The target was a bacterial YgjP-like metallopeptidase domain-containing protein.

Target sequence: MSATGETESPARDCVHWGRTTIHYEISFRARKTLAISVHPDLRVSVTAPLDSDPEVIRARVRKHGAWIREQWRELELYLPKQPPRRFVNGETHRYLGRQYRLRAIQGEVNSVKCLRGYFQITSREEPTPALARRRLEAWLRDRAEAVFHQRLEVCQTRAEREGIPRPILKIKRMRKRWGSCAADGTITLNLELIQAPKECIDYVIMHELCHLEEAHHGPRFWALLEKLMPDYDQRRALLNRVIAQ

Starting minibinder sequence: MGFYLGGPNDTPEQKALIENFRAEPAKFKIDEDDDETPEKRKQQQKDFRAFLKNFSEQQAKLFQ

Predicted complex (target, then binder):
């Protein structure tokens, strides 16, 4: 927390901790001990006693490197990586690995069409961002129901040859993962996965299907996944690239 | 790239949420003293996770 001092430039330094370089700002205060803060924007700040030696400060920051990295990891798990969607005309939205521009118009018949690079949302009411959001999200949820069940059938045809039972499929918005597998044989897919190419959707489905037989990511799990989908690693890499944008 | 922690087009309510998040002290801090125990550190980490979860939920509601 900094309530004042916007006109002052604090000292800055850095240390190497493993492969990580930790950059930090230093504020000197009348105190006996050193304190390290990790801020929500990932900045690291150090509050140090007035007569502190820069090399001593570097050693203390390095000492707490594991803690700093853990805070960064926690922030990565919970903070959004993309700006919130505003649902205004011209805004891009992903669907099945491609980007489409939103086009909300007023017309005679309510419809949502995905064509020629656009999501065209026609409403009898005057278009607003809230209306466009509601219409597009409903359309995407309906598409996810159809697409995820279709891709499950494709993946299950291969998985059943390895004795994997047919799961119950649920779809919901998830914050931390693309999918999950419950002990009762339910797999859950993240609604946001509708943004990804079908081959990436297949990867997530096959990954969760393998969990019906192998609960942990051990050698048996990876051997099973590779047997069912030899190019899984390529699909995982593609998923990371497409959605991270 | 980084995380989305606000932008110029946010509403006053959205800006206030982000500003309050950035200003939250103590939960993101380690102070070198003799009182730190494994139990205290574990509780601090639990509090940190709870804070992040609450912020994430509030942001999702406000930025819908």
């Amino acid at each position: 927390m900094s309530a004042t001092g916007e006109t002052e430039s604090p000292a800055r330094d850095c240390v190497h901790w493993g492969r990580t370089t930790i950059h930090y700002e230093i504020s000197f205060r009348a105190r006996k001990t050193l304190a390290i803060s990790v801020h929500p924007d990932l900045r690291v700040s150090v509050t140090a006693p007035l007569d502190s030696d820069p090399e001593v400060i570097r050693a203390r920051v390095r000492k707490h490197g594991a803690w700093i990295r853990e805070q960064w990891r926690e922030l990565e798990l919970y903070l959004p990586k993309q700006p919130p969607r505003r649902f205004v005309n011209g805004e891009t939205h992903r669907y099945l690995g491609r980007q489409y521009r939103l086009r909300a118009i007023q017309g005679e018949v309510n419809s949502v069409k995905c064509l020629r690079g656009y999501f065209q949302i026609t409403s009898r009411e005057e278009p607003t961002p809230a209306l466009a959001r509601r219409r597009l999200e409903a359309w995407l949820r309906d598409r996810a129901e159809a697409v995820f069940h279709q891709r499950l059938e494709v993946c299950q045809t291969r998985a059943e040859r390895e004795g994997i039972p047919r799961p119950i499929l649920k779809i919901k918005r998830m914050r931390k993962r693309w999918g999950s597998c419950a002990a009762d044989g339910t797999i859950t897919l993240n609604l946001e996965l509708i943004q990804a190419p079908k081959e990436c959707i297949d990867y997530v489905i096959m990954h969760e299907l393998c969990h019906l037989e192998e609960a942990h990511h051990g050698p048996r799990f990876w051997a099973l996944l590779e047997k069912l989908m030899p190019d899984y690693d390529q699909r995982r890499a593609l998923l990371n690239r497409v959605i991270a944008q | 790239m980084g995380f989305y922690l606000g932008g110029p087009n946010d509403t006053p309510e959205q800006k206030a949420l982000i500003e309050n998040f950035r200003a939250e002290p103590a939960k993101f801090k380690i102070d070198e003293d003799d009182d730190e125990t494994p139990e205290k550190r574990k509780q601090q980490q639990k509090d940190f996770r709870a804070f992040l979860k609450n912020f994430s939920e509030q942001q999702a509601k406000l930025f819908q």

All structures and changes in binding described here were computed, and none was measured.

## Design 1: Q59→F

Q59, in the binder's second helix, rested against P80 in a target loop. Mutating it to phenylalanine gave a predicted gain over the starting design, and this variant became the incumbent. F59 kept the contact, and binder M1 reached target K81. An aromatic face probably suited the nonpolar proline ring better than an amide did.

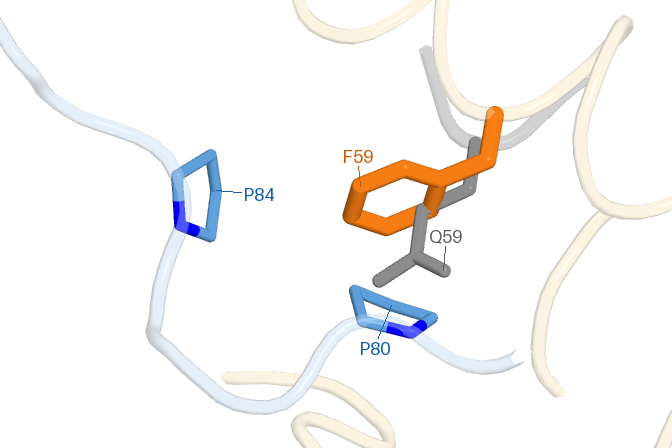
Q59→F beside target P80 and P84, with the old side chain in gray, the new one in orange and target residues in blue. Each close-up shows one of several predicted models, with close polar atoms joined by dashes; a bond that most other predictions lack is treated as absent in the text.

## Design 2: L52→N and F59→W

Both mutations lay in the second helix, where L52 touched target E74, L75 and Y78, and F59 touched P80. The result was a predicted loss. W59 stayed on P80, but N52 retained only Y78, and binder F55 moved from target L79 to P80. Asparagine may have been too short and polar for this surface, although the tryptophan could also have contributed.

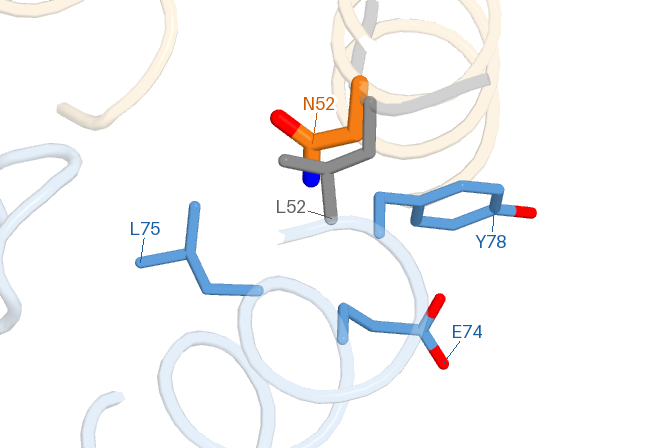
L52→N near target E74, L75 and Y78, with the old binder overlaid on the new pose.

## Design 3: F3→Q and S56→D

F3, in the binder's opening loop, lay among target L42, L75, E76, L79 and K81, while helical S56 only grazed Y78 and R175. A predicted loss followed. D56 formed a salt bridge with target R175, but Q3 held only L79, and binder K53 left target Y78. The new charge pair probably could not repay the removal of a well-surrounded ring.

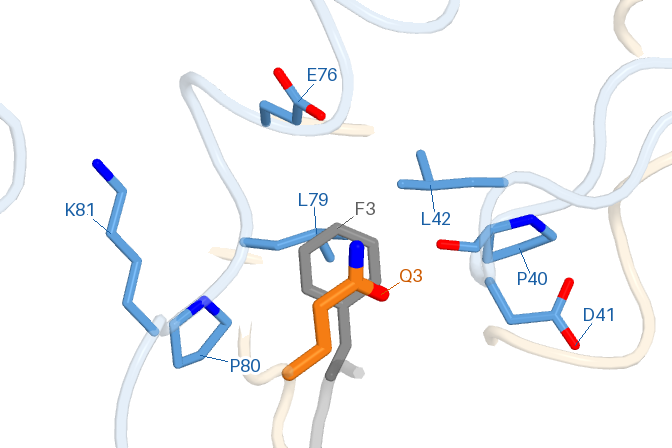
F3→Q amid target P40, L42, E76, L79, P80 and K81.

## Design 4: K29→R and R49→K

Binder loop residue K29 sat near the like charge of target R31, and R49, in the second helix, formed salt bridges with E70 and E74. Exchanging the two basic residues brought a large predicted gain, and both mutations passed into the new incumbent.

R29 lay against target A35, away from R31. K49 kept the E70 bridge and still touched E74. Binder F3 added target P80, while M1, I30 and D31 each gave up a contact. Reduced repulsion may have helped, but the contacts did not explain so large a change, and neither mutation was tested alone.

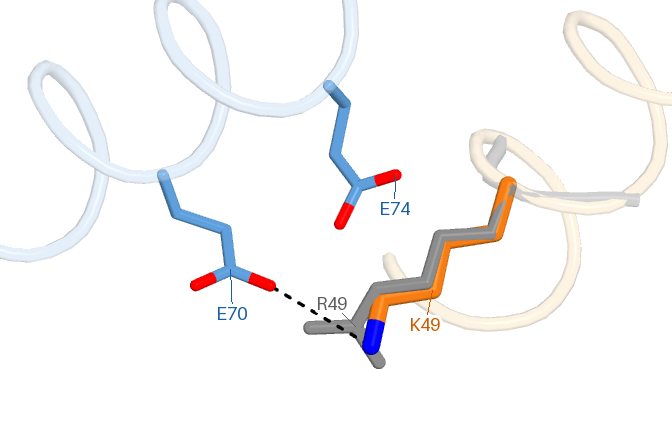
R49→K beside target E70 and E74, with the old binder overlaid on the new pose.

## Design 5: D33→G

D33, in the loop between the binder's helices, only brushed target T33. Glycine here produced a large predicted loss. G33 remained just as marginal a contact, while binder R29 left target A35 and returned toward R31. The direct contacts explained little; glycine's flexibility may have unsettled a loop that paired with the target's backbone.

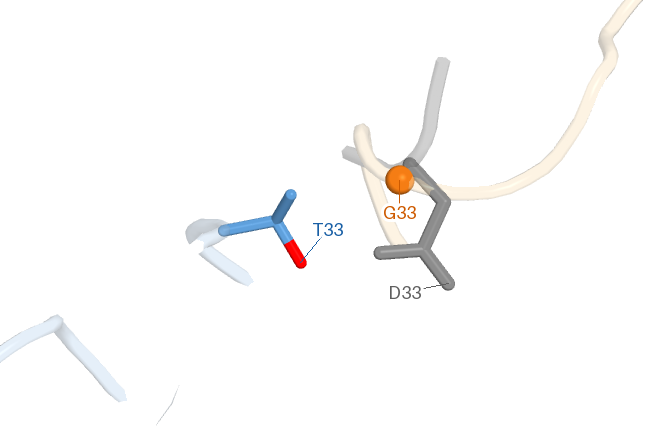
D33→G next to target T33.

## Design 6: F28→R

In the same loop, F28 touched target P40 and made a backbone hydrogen bond with V38. The predicted loss with arginine was large. R28 preserved that bond but traded P40 for W67, and binder R29 again approached target R31. A flexible, charged side chain was probably a poor substitute for a ring in this largely nonpolar setting.

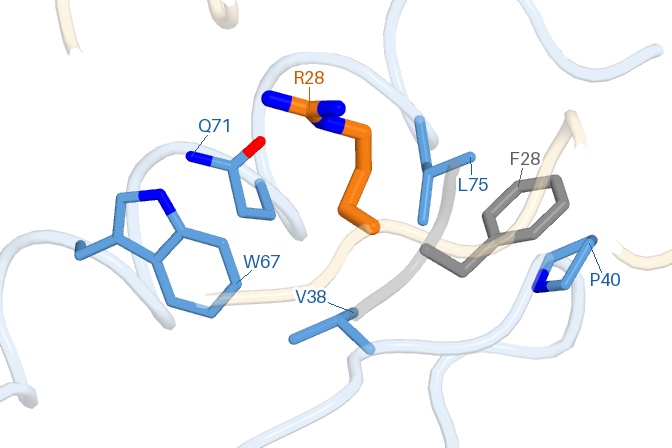
F28→R among target V38, P40, W67, Q71 and L75.

## Design 7: D33→S and L52→F

These mutations replaced binder D33, at the fringe of target T33, and L52, which lay against E74, L75 and Y78. Together they caused a large predicted loss. S33 met T33 more closely, and F52 exchanged E74 for P40, while binder Q45 and F48 lost target E70 and Q71, respectively. The bulkier ring may have displaced the helix, though removing D33 had already been costly on its own.

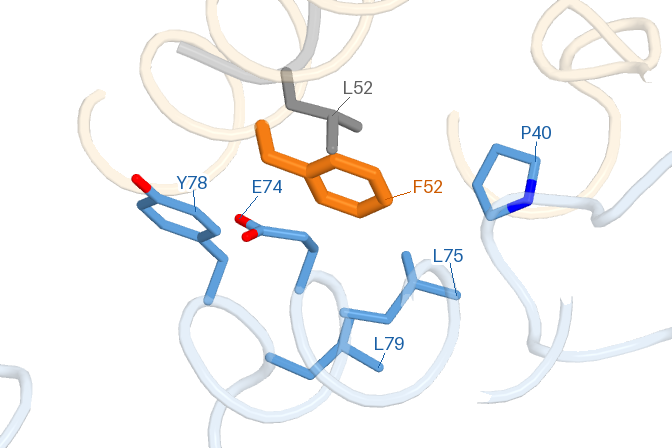
L52→F near target P40, E74, L75, Y78 and L79.

## Design 8: F3→M and S56→F

In the incumbent, F3 nestled among target P40, L42, L75, E76, L79, P80 and K81, and S56 touched Y78. This pair of mutations led to a large predicted loss, and the binder could not be placed reliably. Methionine may have filled the ring's site poorly, or phenylalanine may have crowded Y78; there were no dependable contacts to decide between them.

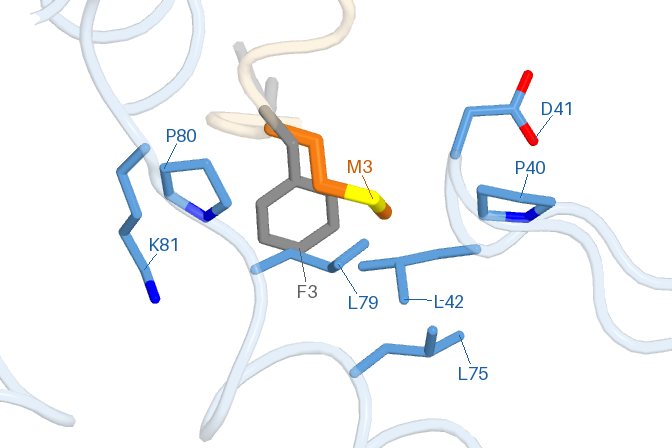
F3→M near target P40, L42, L75, L79, P80 and K81, with the variant overlaid on the earlier pose.

## Design 9: Q45→P and F48→E

Both residues belonged to the second helix. Q45 touched target E70 and hydrogen-bonded to Q71, and F48 covered Q71, E74 and L75. The design showed a large predicted loss, with an uncertain binding geometry. Either mutation was a plausible cause: proline interrupts helical hydrogen bonding, and glutamate would put negative charge near target E74.

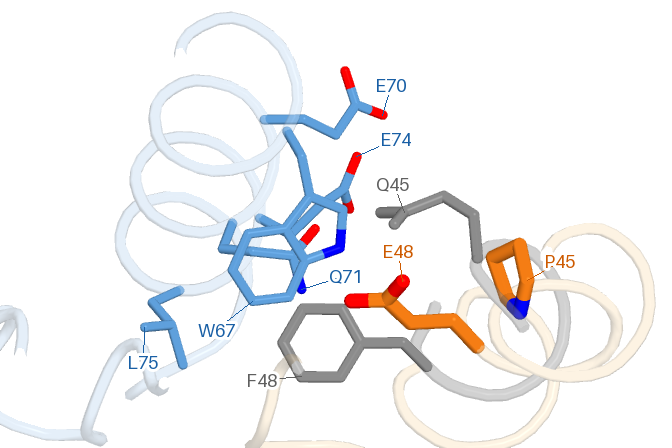
Q45→P and F48→E facing target W67, E70, Q71, E74 and L75, with the variant overlaid on the earlier pose.

## Design 10: F21→L and Q45→T

F21, in the binder's first helix, bridged target P40 and L79, while Q45 met E70 and Q71. Shortening both gave a predicted loss. L21 kept both partners, but T45 made no lasting contact. The binder's middle loop also shifted, with K27 reaching target S37 and H39, and F28 moving from P40 to W67. Threonine probably lacked the reach to bond with Q71, though its effect was not isolated.

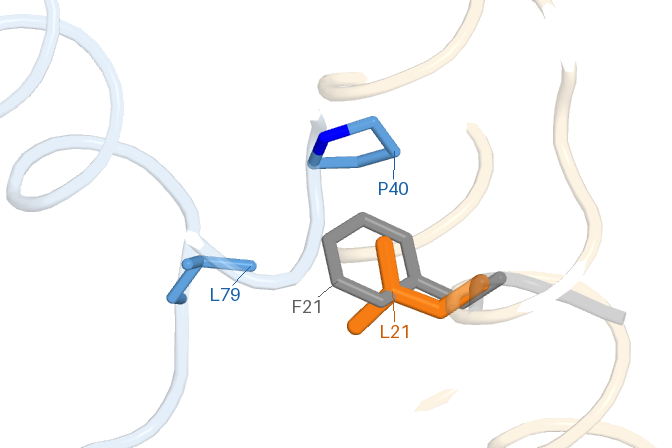
F21→L beside target P40 and L79, with the old binder overlaid on the new pose.

## Design 11: F48→H and F55→M

Two rings of the second helix were replaced: F48, against target Q71, E74 and L75, and F55, against L79. The outcome was a large predicted loss, and no trustworthy arrangement of the complex emerged. A more polar histidine and a more flexible methionine may together have eroded the helix's hydrophobic face.

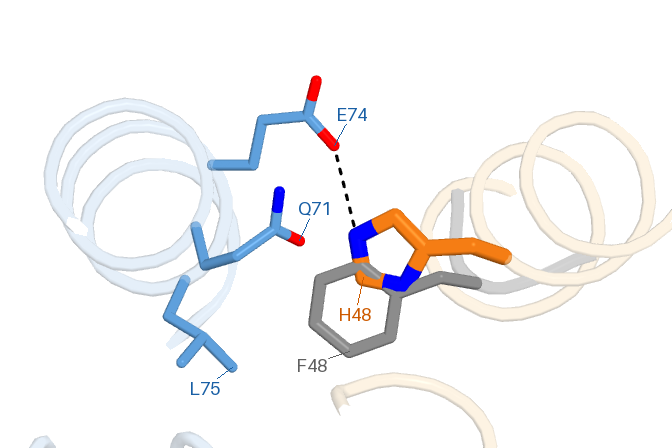
F48→H near target Q71, E74 and L75.

## Design 12: R29→M and L52→N

Binder R29 lay against A35 on a target strand, and L52 against E74, L75 and Y78 on a target helix. A large predicted loss resulted, and the binder's position became doubtful. L52→N had also accompanied the loss in design 2, consistent with a need for a nonpolar side chain there, but the share due to R29→M remained unknown.

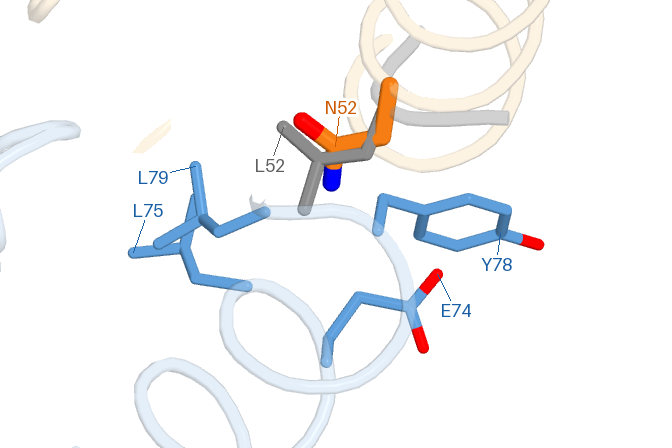
L52→N near target E74, L75, Y78 and L79.

## Design 13: R41→E

R41, in the binder's second helix, hydrogen-bonded to target H64 and leaned against W67. Reversing its charge gave a predicted loss. E41 made no persistent contact with the target, although binder L5 picked up P40. Arginine's length and flat, cationic tip probably suited the tryptophan ring in a way that glutamate could not reproduce.

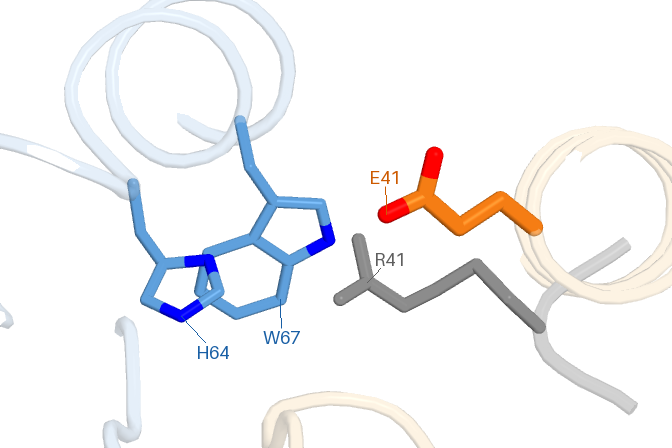
R41→E beside target H64 and W67.

## Design 14: F28→E and F63→L

Binder F28 touched target P40 and bonded to the V38 backbone, while F63, at the end of the second helix, rested on P84. These mutations incurred a large predicted loss and left the mode of binding unresolved. As in design 6, a charge at position 28 may have been unwelcome, although the smaller leucine at 63 could have added to the cost.

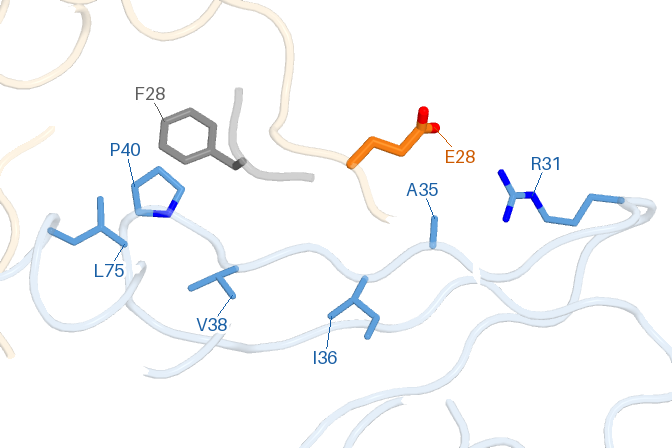
F28→E near target R31, A35, I36, V38, P40 and L75, with the variant overlaid on the earlier pose.

## Design 15: F3→Y and K53→F

F3 occupied its broad site around target L42 and L79, and K53, in the second helix, lay along Y78. The combination amounted to a large predicted loss. F53 still touched Y78, while Y3 kept L42, E76, L79 and K81 but lost P40, L75 and P80. The added hydroxyl may have fitted poorly, but these contacts did not establish which mutation was responsible.

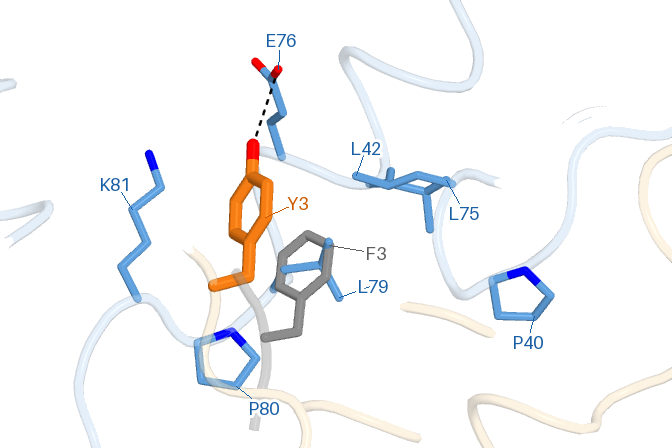
F3→Y amid target P40, L42, L75, E76, L79, P80 and K81.

## Design 16: G2→Q and P25→M

G2, in the opening loop, skimmed target K81, and P25, in the first helix, had no consistent partner on the target. The mutations yielded a predicted gain, and the incumbent now carried both.

Q2 remained peripheral, but M25 reached target P40 and L75, and binder L5 met P40 and L79. Meanwhile, binder F3 lost P80, F28 lost P40 and its V38 bond, and R29 moved near target R31. Methionine plausibly helped by covering nonpolar surface, though the two mutations were not separated.

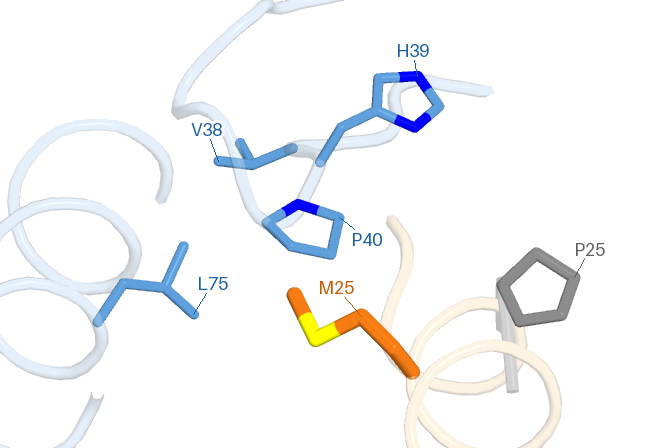
P25→M near target V38, H39, P40 and L75, with the old binder overlaid on the new pose.

## Design 17: F55→L

F55, in the second helix, touched target L79. With leucine there, the design registered a predicted loss. L55 no longer engaged the target, binder L5 also left L79, and D33 lost a hydrogen bond to target T33. The larger ring probably both reached L79 and supported the nonpolar cluster around it.

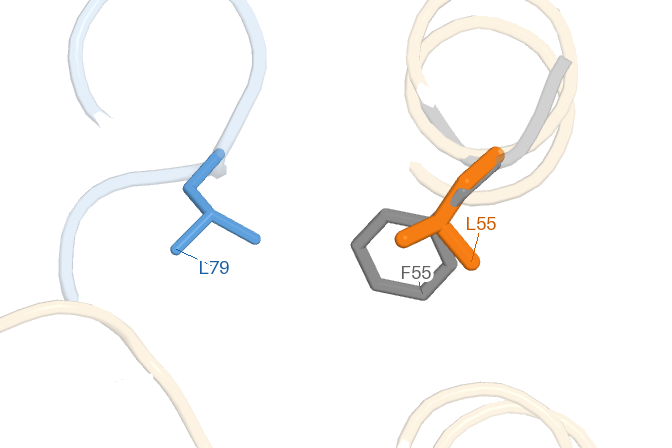
F55→L beside target L79.

## Design 18: Y4→F and R29→P

Both positions lay in binder loops. Y4 made a backbone hydrogen bond with target P80 and stretched along Q82, P83 and P84, while R29 touched S37 near R31. A large predicted loss ensued. F4 lost P84 and the backbone bond, P29 only grazed W67, and binder E32 lost its side-chain contact with target L34. Proline may have distorted the middle loop, or the missing hydroxyl may have let the opening loop slip.

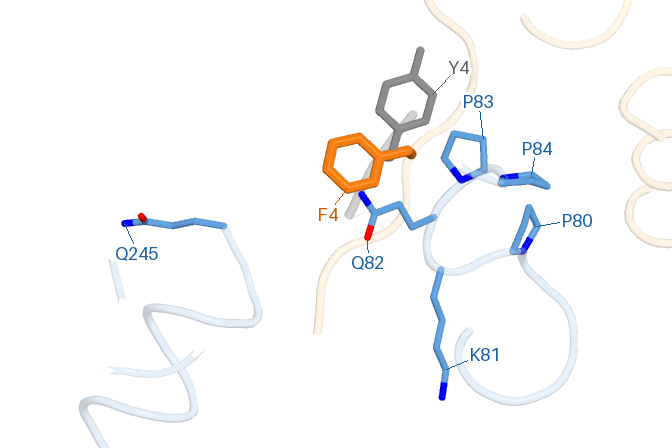
Y4→F along target P80, K81, Q82, P83 and P84.

## What the predictions favored

Design 16 was the best overall. It carried G2→Q, P25→M, K29→R, R49→K and Q59→F, for a large predicted gain over the start, and its interface was modelled with confidence.

Final sequence: MQFYLGGPNDTPEQKALIENFRAEMAKFRIDEDDDETPEKRKQQQKDFKAFLKNFSEQFAKLFQ

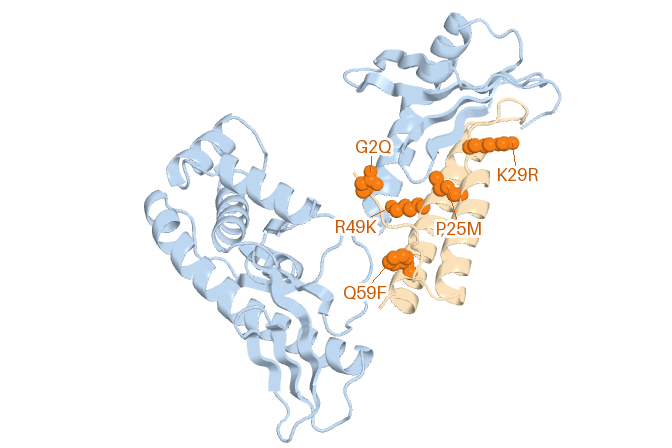
The final complex, with the target in pale blue, the binder in pale orange and side chains that differ from the start as orange spheres.

The predictions favored broad nonpolar coverage of target P40, L42, L75, Y78 and L79, supplied by binder F3, L5, F21, M25, F48, L52 and F55. Along the target's proline-rich loop, from P80 to P84, they favored aromatic rings at binder positions 4, 59 and 63. Single mutations supported phenylalanine at 28, 55 and 59, although F28 no longer contacted the target in the final model. Evidence at the other nonpolar positions came from paired mutations or contacts alone.

Polar recognition surrounded this core. Binder I30 and E32 paired with the backbone of target I36 and L34, D31 and E32 formed salt bridges with target R31 and R60, and Q45 hydrogen-bonded to W67 and Q71. The predictions favored keeping aspartate at 33 and arginine at 41, along with R29 and K49 as a pair.

They disfavored charge at 28, glycine at 33, an acid at 41 and leucine at 55. Less certainly, they argued against replacing F3, F48 or L52, placing proline at 29 or 45, or adding a peripheral salt bridge at the expense of nonpolar contact.